Student: The target is a PaaI family thioesterase from the Bacteroidota/Chlorobiota group.

Its sequence: MNKTVEFFKAQIGKEITQSPSPVGMWLRPVLLNVEEGSIKTEIMIRPEMTNPAGMLHGGMIALISDEIIGATIATLEMSDFYPSVNLYTDFLNGAKLGEKITVETIIIRKGKNIINTECKIYNSHQKLIAKSQSNNIKANSKK

The starting minibinder: NNYVPTASLYYGMIIVMVKMLEEDGSDILTPDQEKEVKEIGDEYGFDDKALERFYEYAKMIAKV

Folding the sequences together gives this model.
């Protein structure tokens, strides 16, 4: 049994009230779906998440992508550590203050030493606003 | 070799703790497990407060 997936599944439809990180709590995400290697969440855009144009800040997109990608890798229940090497983001459209965005991750490849994950973010009209990819490399202990 | 502590690292520590707790069927890390966790935490820059937060979260997963 994948206890991590089952733990997340028990919280589907509810605002996350427990997170291992302060920013994870601050995001107030709602889980919509969870499977091994894939998470779908919803986040409300709040004023402190916006740029001067009143749109979701590009840096917030990167922050959200990193948080959800990390949780997605956790669903693999691997004992090794996979730190991020990069986070590449295409900024494609905007999302406005007060909108609910949908964040969807999927592991594209789980290799021996590299995990590649894709994160897509959609606005409330189901339009793709951002696409991120992350490469996570297996960490070895210092030698 | 300091790694950037993105979310995958602290989730990685959490999964390690979950597996430690499952190994013993316990809510409590053994002294050897605590030592290992602290060594990994020192490597990645996780202080005692962070490790405690991760441990509490790991206990919730392990109880599933």
């Amino acid at each position: 049994m994948n206890k991590t997936v089952e733990f997340f599944k028990a919280q589907i439809g509810k605002e996350i009230t427990q997170s291992p990180s302060p920013v994870g709590m601050w995001l107030r995400p709602v889980l919509l779906n969870v499977e091994e290697g894939s998470i779908k969440t919803e986040i409300m855009i709040r004023p402190e998440m916006t740029n001067p144009a009143g749109m979701l800040h590009g840096g917030m997109i990167a922050l959200i992508s990193d948080e959800i990608i990390g949780a997605t890798i956790a669903t693999l229940e691997m004992s090794d550590f996979y730190p991020s090497v990069n986070l590449y983001t295409d900024f494609l459209n905007g999302a406005k203050l007060g909108e609910k965005i949908t964040v969807e991750t999927i592991i594209i490849r789980k290799g021996k030493n590299i995990i590649n994950t894709e994160c897509k973010i959609y606005n409330s009209h189901q339009k793709l606003i951002a696409k991120s990819q992350s490469n996570n490399i297996k960490a070895n202990s210092k030698k | 070799n300091n790694y950037v502590p993105t979310a995958s690292l602290y989730y990685g520590m959490i999964i390690v703790m979950v597996k430690m707790l499952e190994e013993d069927g316990s809510d409590i890390l053994t002294p050897d497990q605590e030592k290992e966790v602290k060594e990994i935490g020192d490597e990645y820059g996780f202080d005692d407060k962070a490790l405690e937060r991760f441990y509490e979260y790991a206990k919730m997963i392990a109880k599933v």

All structures and binding outcomes here are predictions, with no measurements behind them.

Binder Ala62, in helix 3, hydrogen-bonds through its backbone to target Lys3. What does Ala62Val do?

Tutor: The variant is level by the score, so the parent sequence stays. Valine keeps the bond, which needs no particular side chain. Elsewhere, binder Lys19 gains a salt bridge with target Glu77, while binder Glu22 loses one with target Lys3.

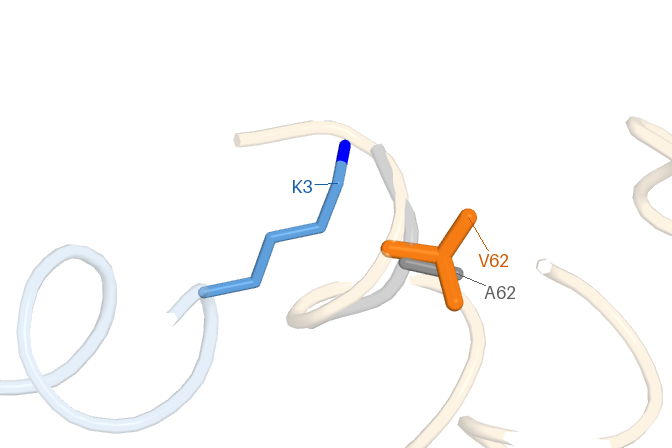
Ala62Val beside target Lys3, with the old side chain gray, the new one orange and target residues blue. Only one of the repeated predictions is pictured each time, with dashes for its possible hydrogen bonds; the text follows the consensus of the predictions, so the two can differ.

Student: Binder Tyr3, in a loop, rests against target Pro83 and Ala139. What about Tyr3Phe?

Tutor: Predicted binding is essentially unchanged, and tyrosine stays. Phenylalanine makes the same contacts, suggesting that the hydroxyl adds little.

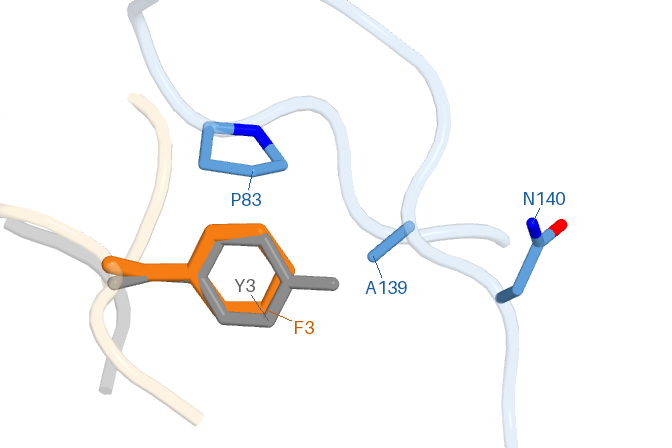
Tyr3Phe with target Pro83, Ala139 and Asn140.

Student: In binder helix 1, Ala7 sits against target Asp66 and Glu67, with a backbone hydrogen bond to the former. How does Ala7Gln fare?

Tutor: It is far inferior by the score and is dropped. The binder can no longer be placed reliably, perhaps because glutamine cannot fit so close to the target helix.

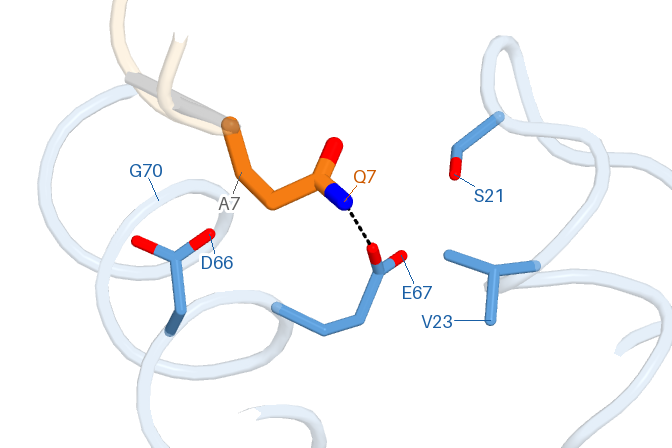
Ala7Gln with target Asp66, Glu67 and Gly70.

Student: Binder Met13, also in helix 1, only grazes target Phe81. And Met13Leu?

Tutor: This replacement is predicted to boost binding and enters the parent sequence. Leucine settles against target Phe81, although binder Tyr44 loses contact with that ring. The branched, less flexible side chain probably offers a steadier hydrophobic surface.

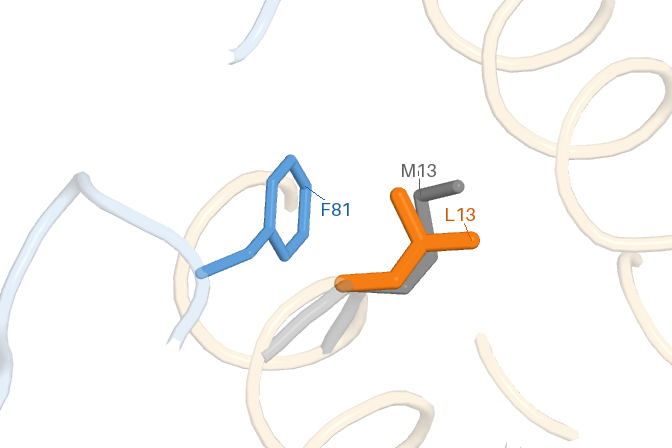
Met13Leu beside target Phe81.

Student: Its neighbor, binder Ile14, touches target Pro20. What happens with Ile14Val?

Tutor: The variant is superior by the score and becomes the parent sequence. Valine, one carbon smaller, still touches target Pro20, so the contacts do not explain the gain.

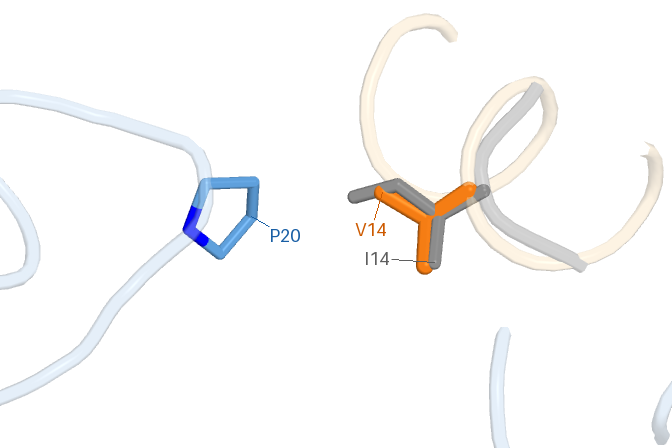
Ile14Val beside target Pro20.

Student: Binder Tyr10, in helix 1, lies against target Pro20 and Ser21 and hydrogen-bonds to target Ser21 and Glu67. What about Tyr10Gln?

Tutor: It is predicted to diminish binding sharply, so tyrosine stays. Glutamine only brushes the proline and serine and makes neither bond. The site seems to need a ring that both covers the target loop and holds a hydroxyl within bonding distance.

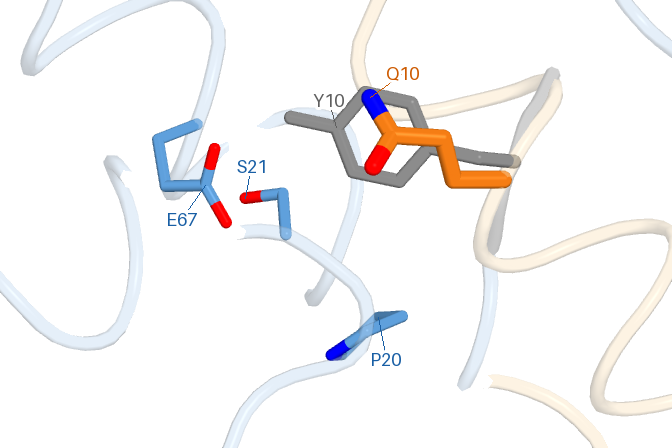
Tyr10Gln with target Pro20, Ser21 and Glu67.

Student: In binder helix 3, Tyr57 spans target Phe7, Gln18, Ser19 and Pro20. How does Tyr57His compare?

Tutor: By the score it is inferior, and it is not kept. Histidine retains only target Phe7 and Pro20, so its smaller, more polar ring probably covers too little of the patch.

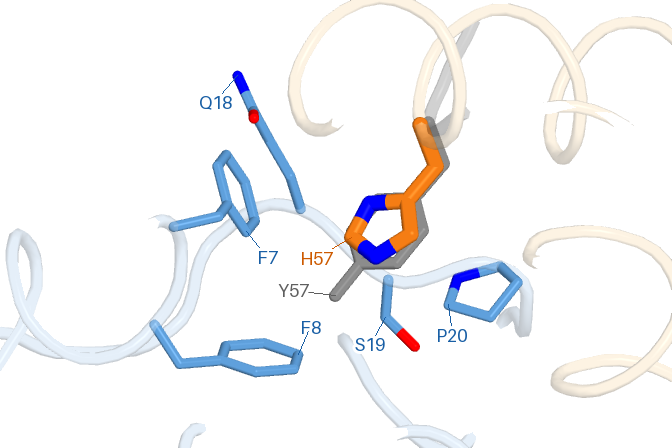
Tyr57His with target Phe7, Gln18, Ser19 and Pro20.

Student: Glu22Gln/Tyr57Gln changes that same tyrosine and binder Glu22, which forms a salt bridge from helix 1 to target Lys3. What follows?

Tutor: The pair is predicted to diminish binding and is set aside. Binder Gln22, being neutral, loses the bridge. Binder Gln57 touches target Pro20 and hydrogen-bonds to the backbone of target Ser19, but leaves target Phe7 and Gln18. Either loss could be responsible.

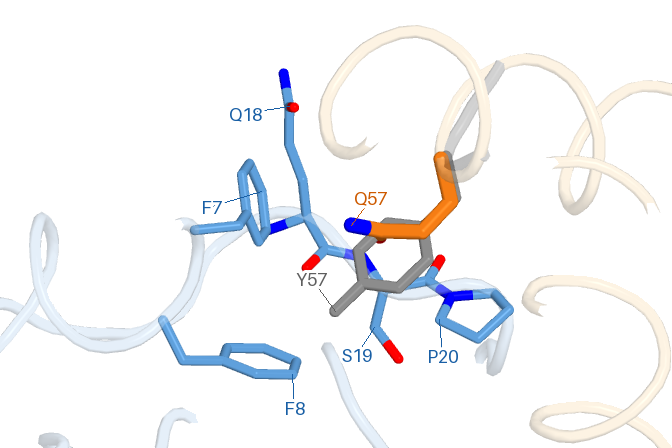
Tyr57Gln with target Phe7, Gln18, Ser19 and Pro20.

Student: Ala7Tyr/Ile61Phe alters the alanine beside target Asp66 and Glu67, plus binder Ile61, which meets target Lys3, Thr4 and Phe7 from helix 3. What is the result?

Tutor: This variant is far inferior by the score, and the parent sequence stands. No dependable bound arrangement emerges. Crowding at binder position 7 would agree with Ala7Gln, though the phenylalanine may contribute.

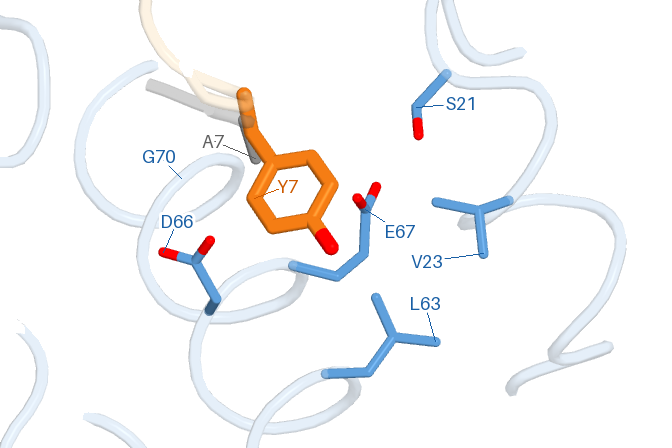
Ala7Tyr with target Leu63, Asp66, Glu67 and Gly70.

Student: Binder Ile15, in helix 1, contacts target Thr4, Ala74 and Glu77. What about Ile15Arg/Tyr57Phe, which also changes the tyrosine over target Phe7 and Pro20?

Tutor: Predicted binding diminishes, and neither is kept. Phenylalanine preserves the tyrosine's contacts and adds target Phe8. Arginine retains only target Glu77, while binder Lys19 loses target Glu77 and Ser79. That points toward the arginine, but the two replacements are not separated.

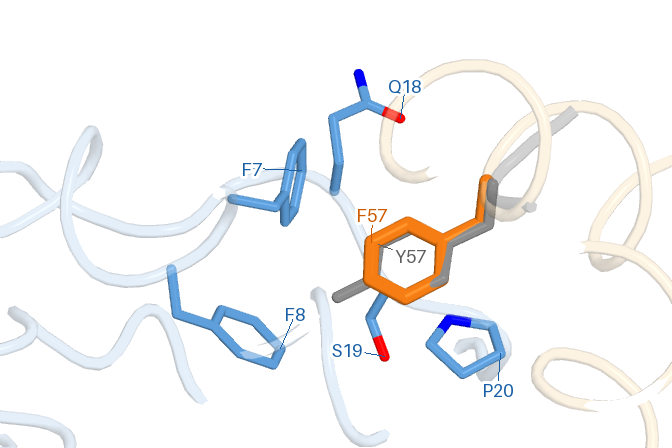
Tyr57Phe with target Phe7, Phe8, Gln18, Ser19 and Pro20.

Student: And Ile15Asp alone, at that site between target Thr4, Ala74 and Glu77?

Tutor: It is predicted to diminish binding greatly, so isoleucine remains. Aspartate gives up the packing and brings a negative charge near target Glu77. Lost hydrophobic contact could explain both charged replacements here, with repulsion adding to aspartate's cost.

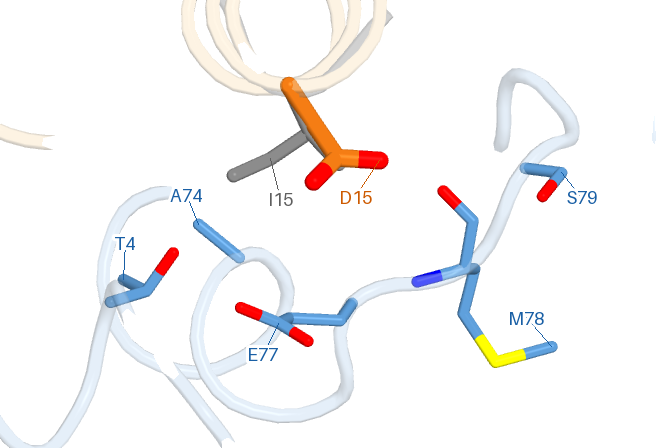
Ile15Asp with target Thr4, Ala74 and Glu77.

Student: Back at binder Tyr57, over target Phe7 and Gln18 through Pro20, what does Tyr57Trp do?

Tutor: Tryptophan is inferior by the score and is not adopted. It reaches target Phe8 but loses target Ser19. Tyrosine may simply match this surface best, since a larger ring does not help either.

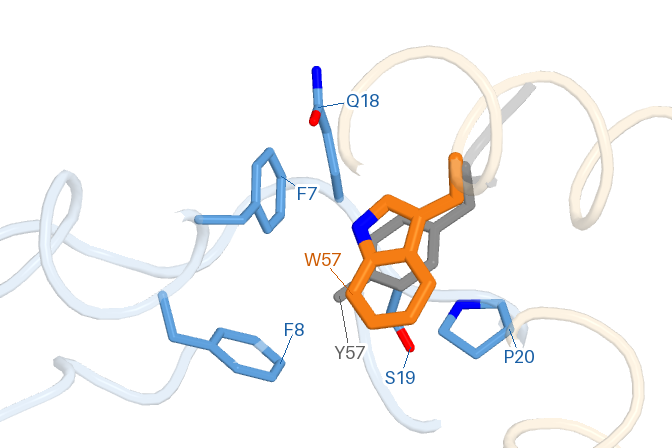
Tyr57Trp with target Phe7, Phe8, Gln18, Ser19 and Pro20.

Student: Binder Ala7 adjoins target Asp66 and Glu67, and binder Leu13 leans on target Phe81. How does Ala7Ser/Leu13Ala fare?

Tutor: Together they are predicted to diminish binding, and both are dropped. Serine keeps the old contacts and adds hydrogen bonds to the backbones of target Asp66 and Gly70. Binder Ala13 scarcely reaches target Phe81, though binder Tyr44 returns to it. Losing the leucine's packing is a plausible cause, but burying a polar serine may also cost something.

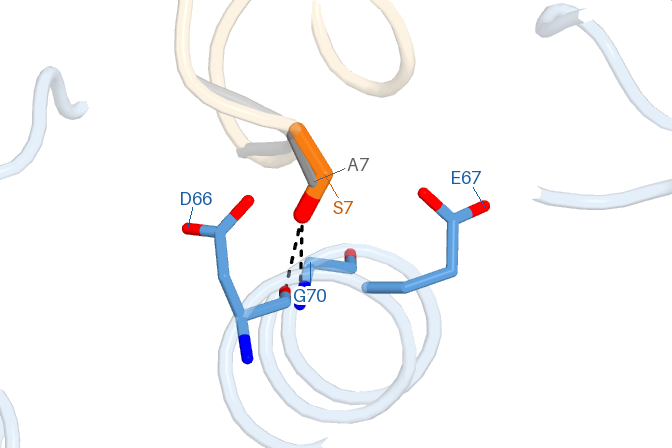
Ala7Ser with target Asp66, Glu67 and Gly70.

Student: What about Ile61Leu, where the binder's isoleucine meets target Lys3, Thr4 and Phe7?

Tutor: The parent sequence remains superior by the score. Leucine loses target Lys3, and binder Ile15 loses target Thr4. Since leucine and isoleucine are isomers, the position of the branch probably matters.

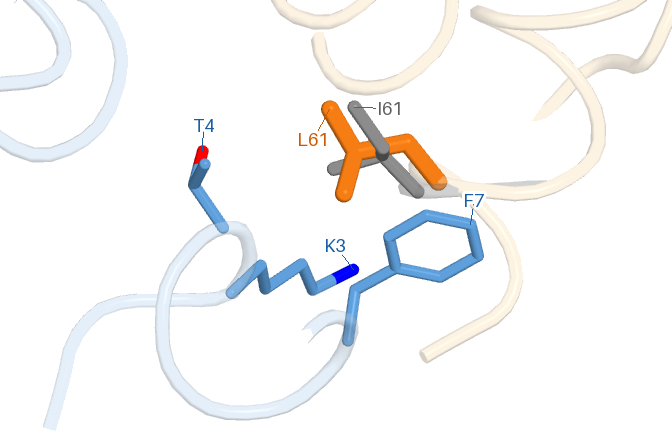
Ile61Leu with target Lys3, Thr4 and Phe7.

Student: Binder Ile28, in a loop, has no lasting target contact, while binder Ile40, in helix 2, touches target Phe81. What does Ile28Lys/Ile40Met give?

Tutor: It is predicted to boost binding, and both join the parent sequence. Lysine still makes no lasting contact, and methionine stays on target Phe81. Binder Tyr44 regains that ring, and binder Tyr3 hydrogen-bonds to the backbone of target Asn140. Methionine may ease packing around the ring, or lysine may suit the loop better; neither can be credited alone.

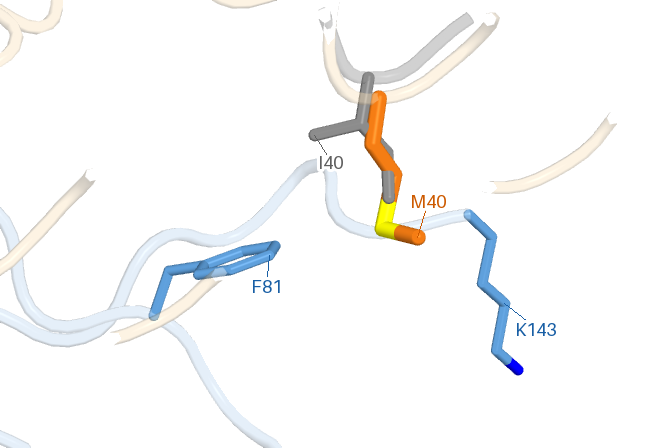
Ile40Met with target Phe81 and Lys143.

Student: Binder Tyr11, in helix 1, nestles against target Pro20, Gly70, Ala71 and Ala74. What about Tyr11Gly/Ile61Leu, which also revisits the site by target Lys3, Thr4 and Phe7?

Tutor: It is far inferior by the score and is discarded. The binder has no reliable placement. Ile61Leu alone costs less in an earlier parent sequence, so glycine probably does much of the damage, removing a broad contact and loosening the helix.

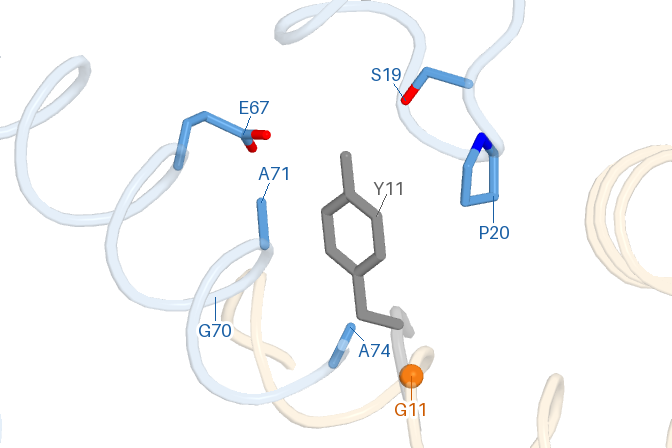
Tyr11Gly with target Pro20, Gly70, Ala71 and Ala74.

Student: Which design comes out best overall?

Tutor: The one carrying Met13Leu/Ile14Val/Ile28Lys/Ile40Met. It is far superior to the start by the score, and its interface is confidently predicted.

Its sequence: NNYVPTASLYYGLVIVMVKMLEEDGSDKLTPDQEKEVKEMGDEYGFDDKALERFYEYAKMIAKV

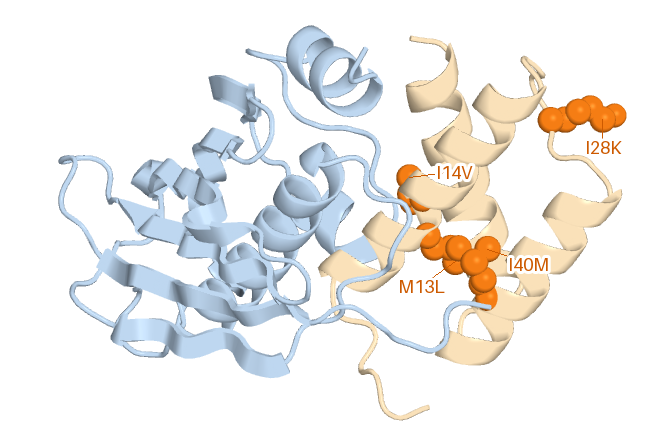
The final complex, with the target pale blue, the binder pale orange and side chains that differ from the start as orange spheres.

Student: What does this target want from a binder?

Tutor: The predictions favor a closely fitted binder helix 1: small Ala7 against target Asp66 and Glu67, Tyr10 covering target Pro20 and bonding to target Glu67, Tyr11 over target Gly70 and Ala71, and hydrophobic Ile15 by target Ala74. At binder position 14, they prefer valine to isoleucine.

They also favor enclosing target Phe81 in hydrophobic side chains, including binder Leu13 and Met40, the latter supported only together with binder Lys28. In binder helix 3, Tyr57 and Ile61 suit the patch around target Phe7, where even similar side chains fare worse.

The predictions argue against bulk at binder position 7, charge at position 15, especially negative charge near target Glu77, and removing the rings at binder positions 10 and 11.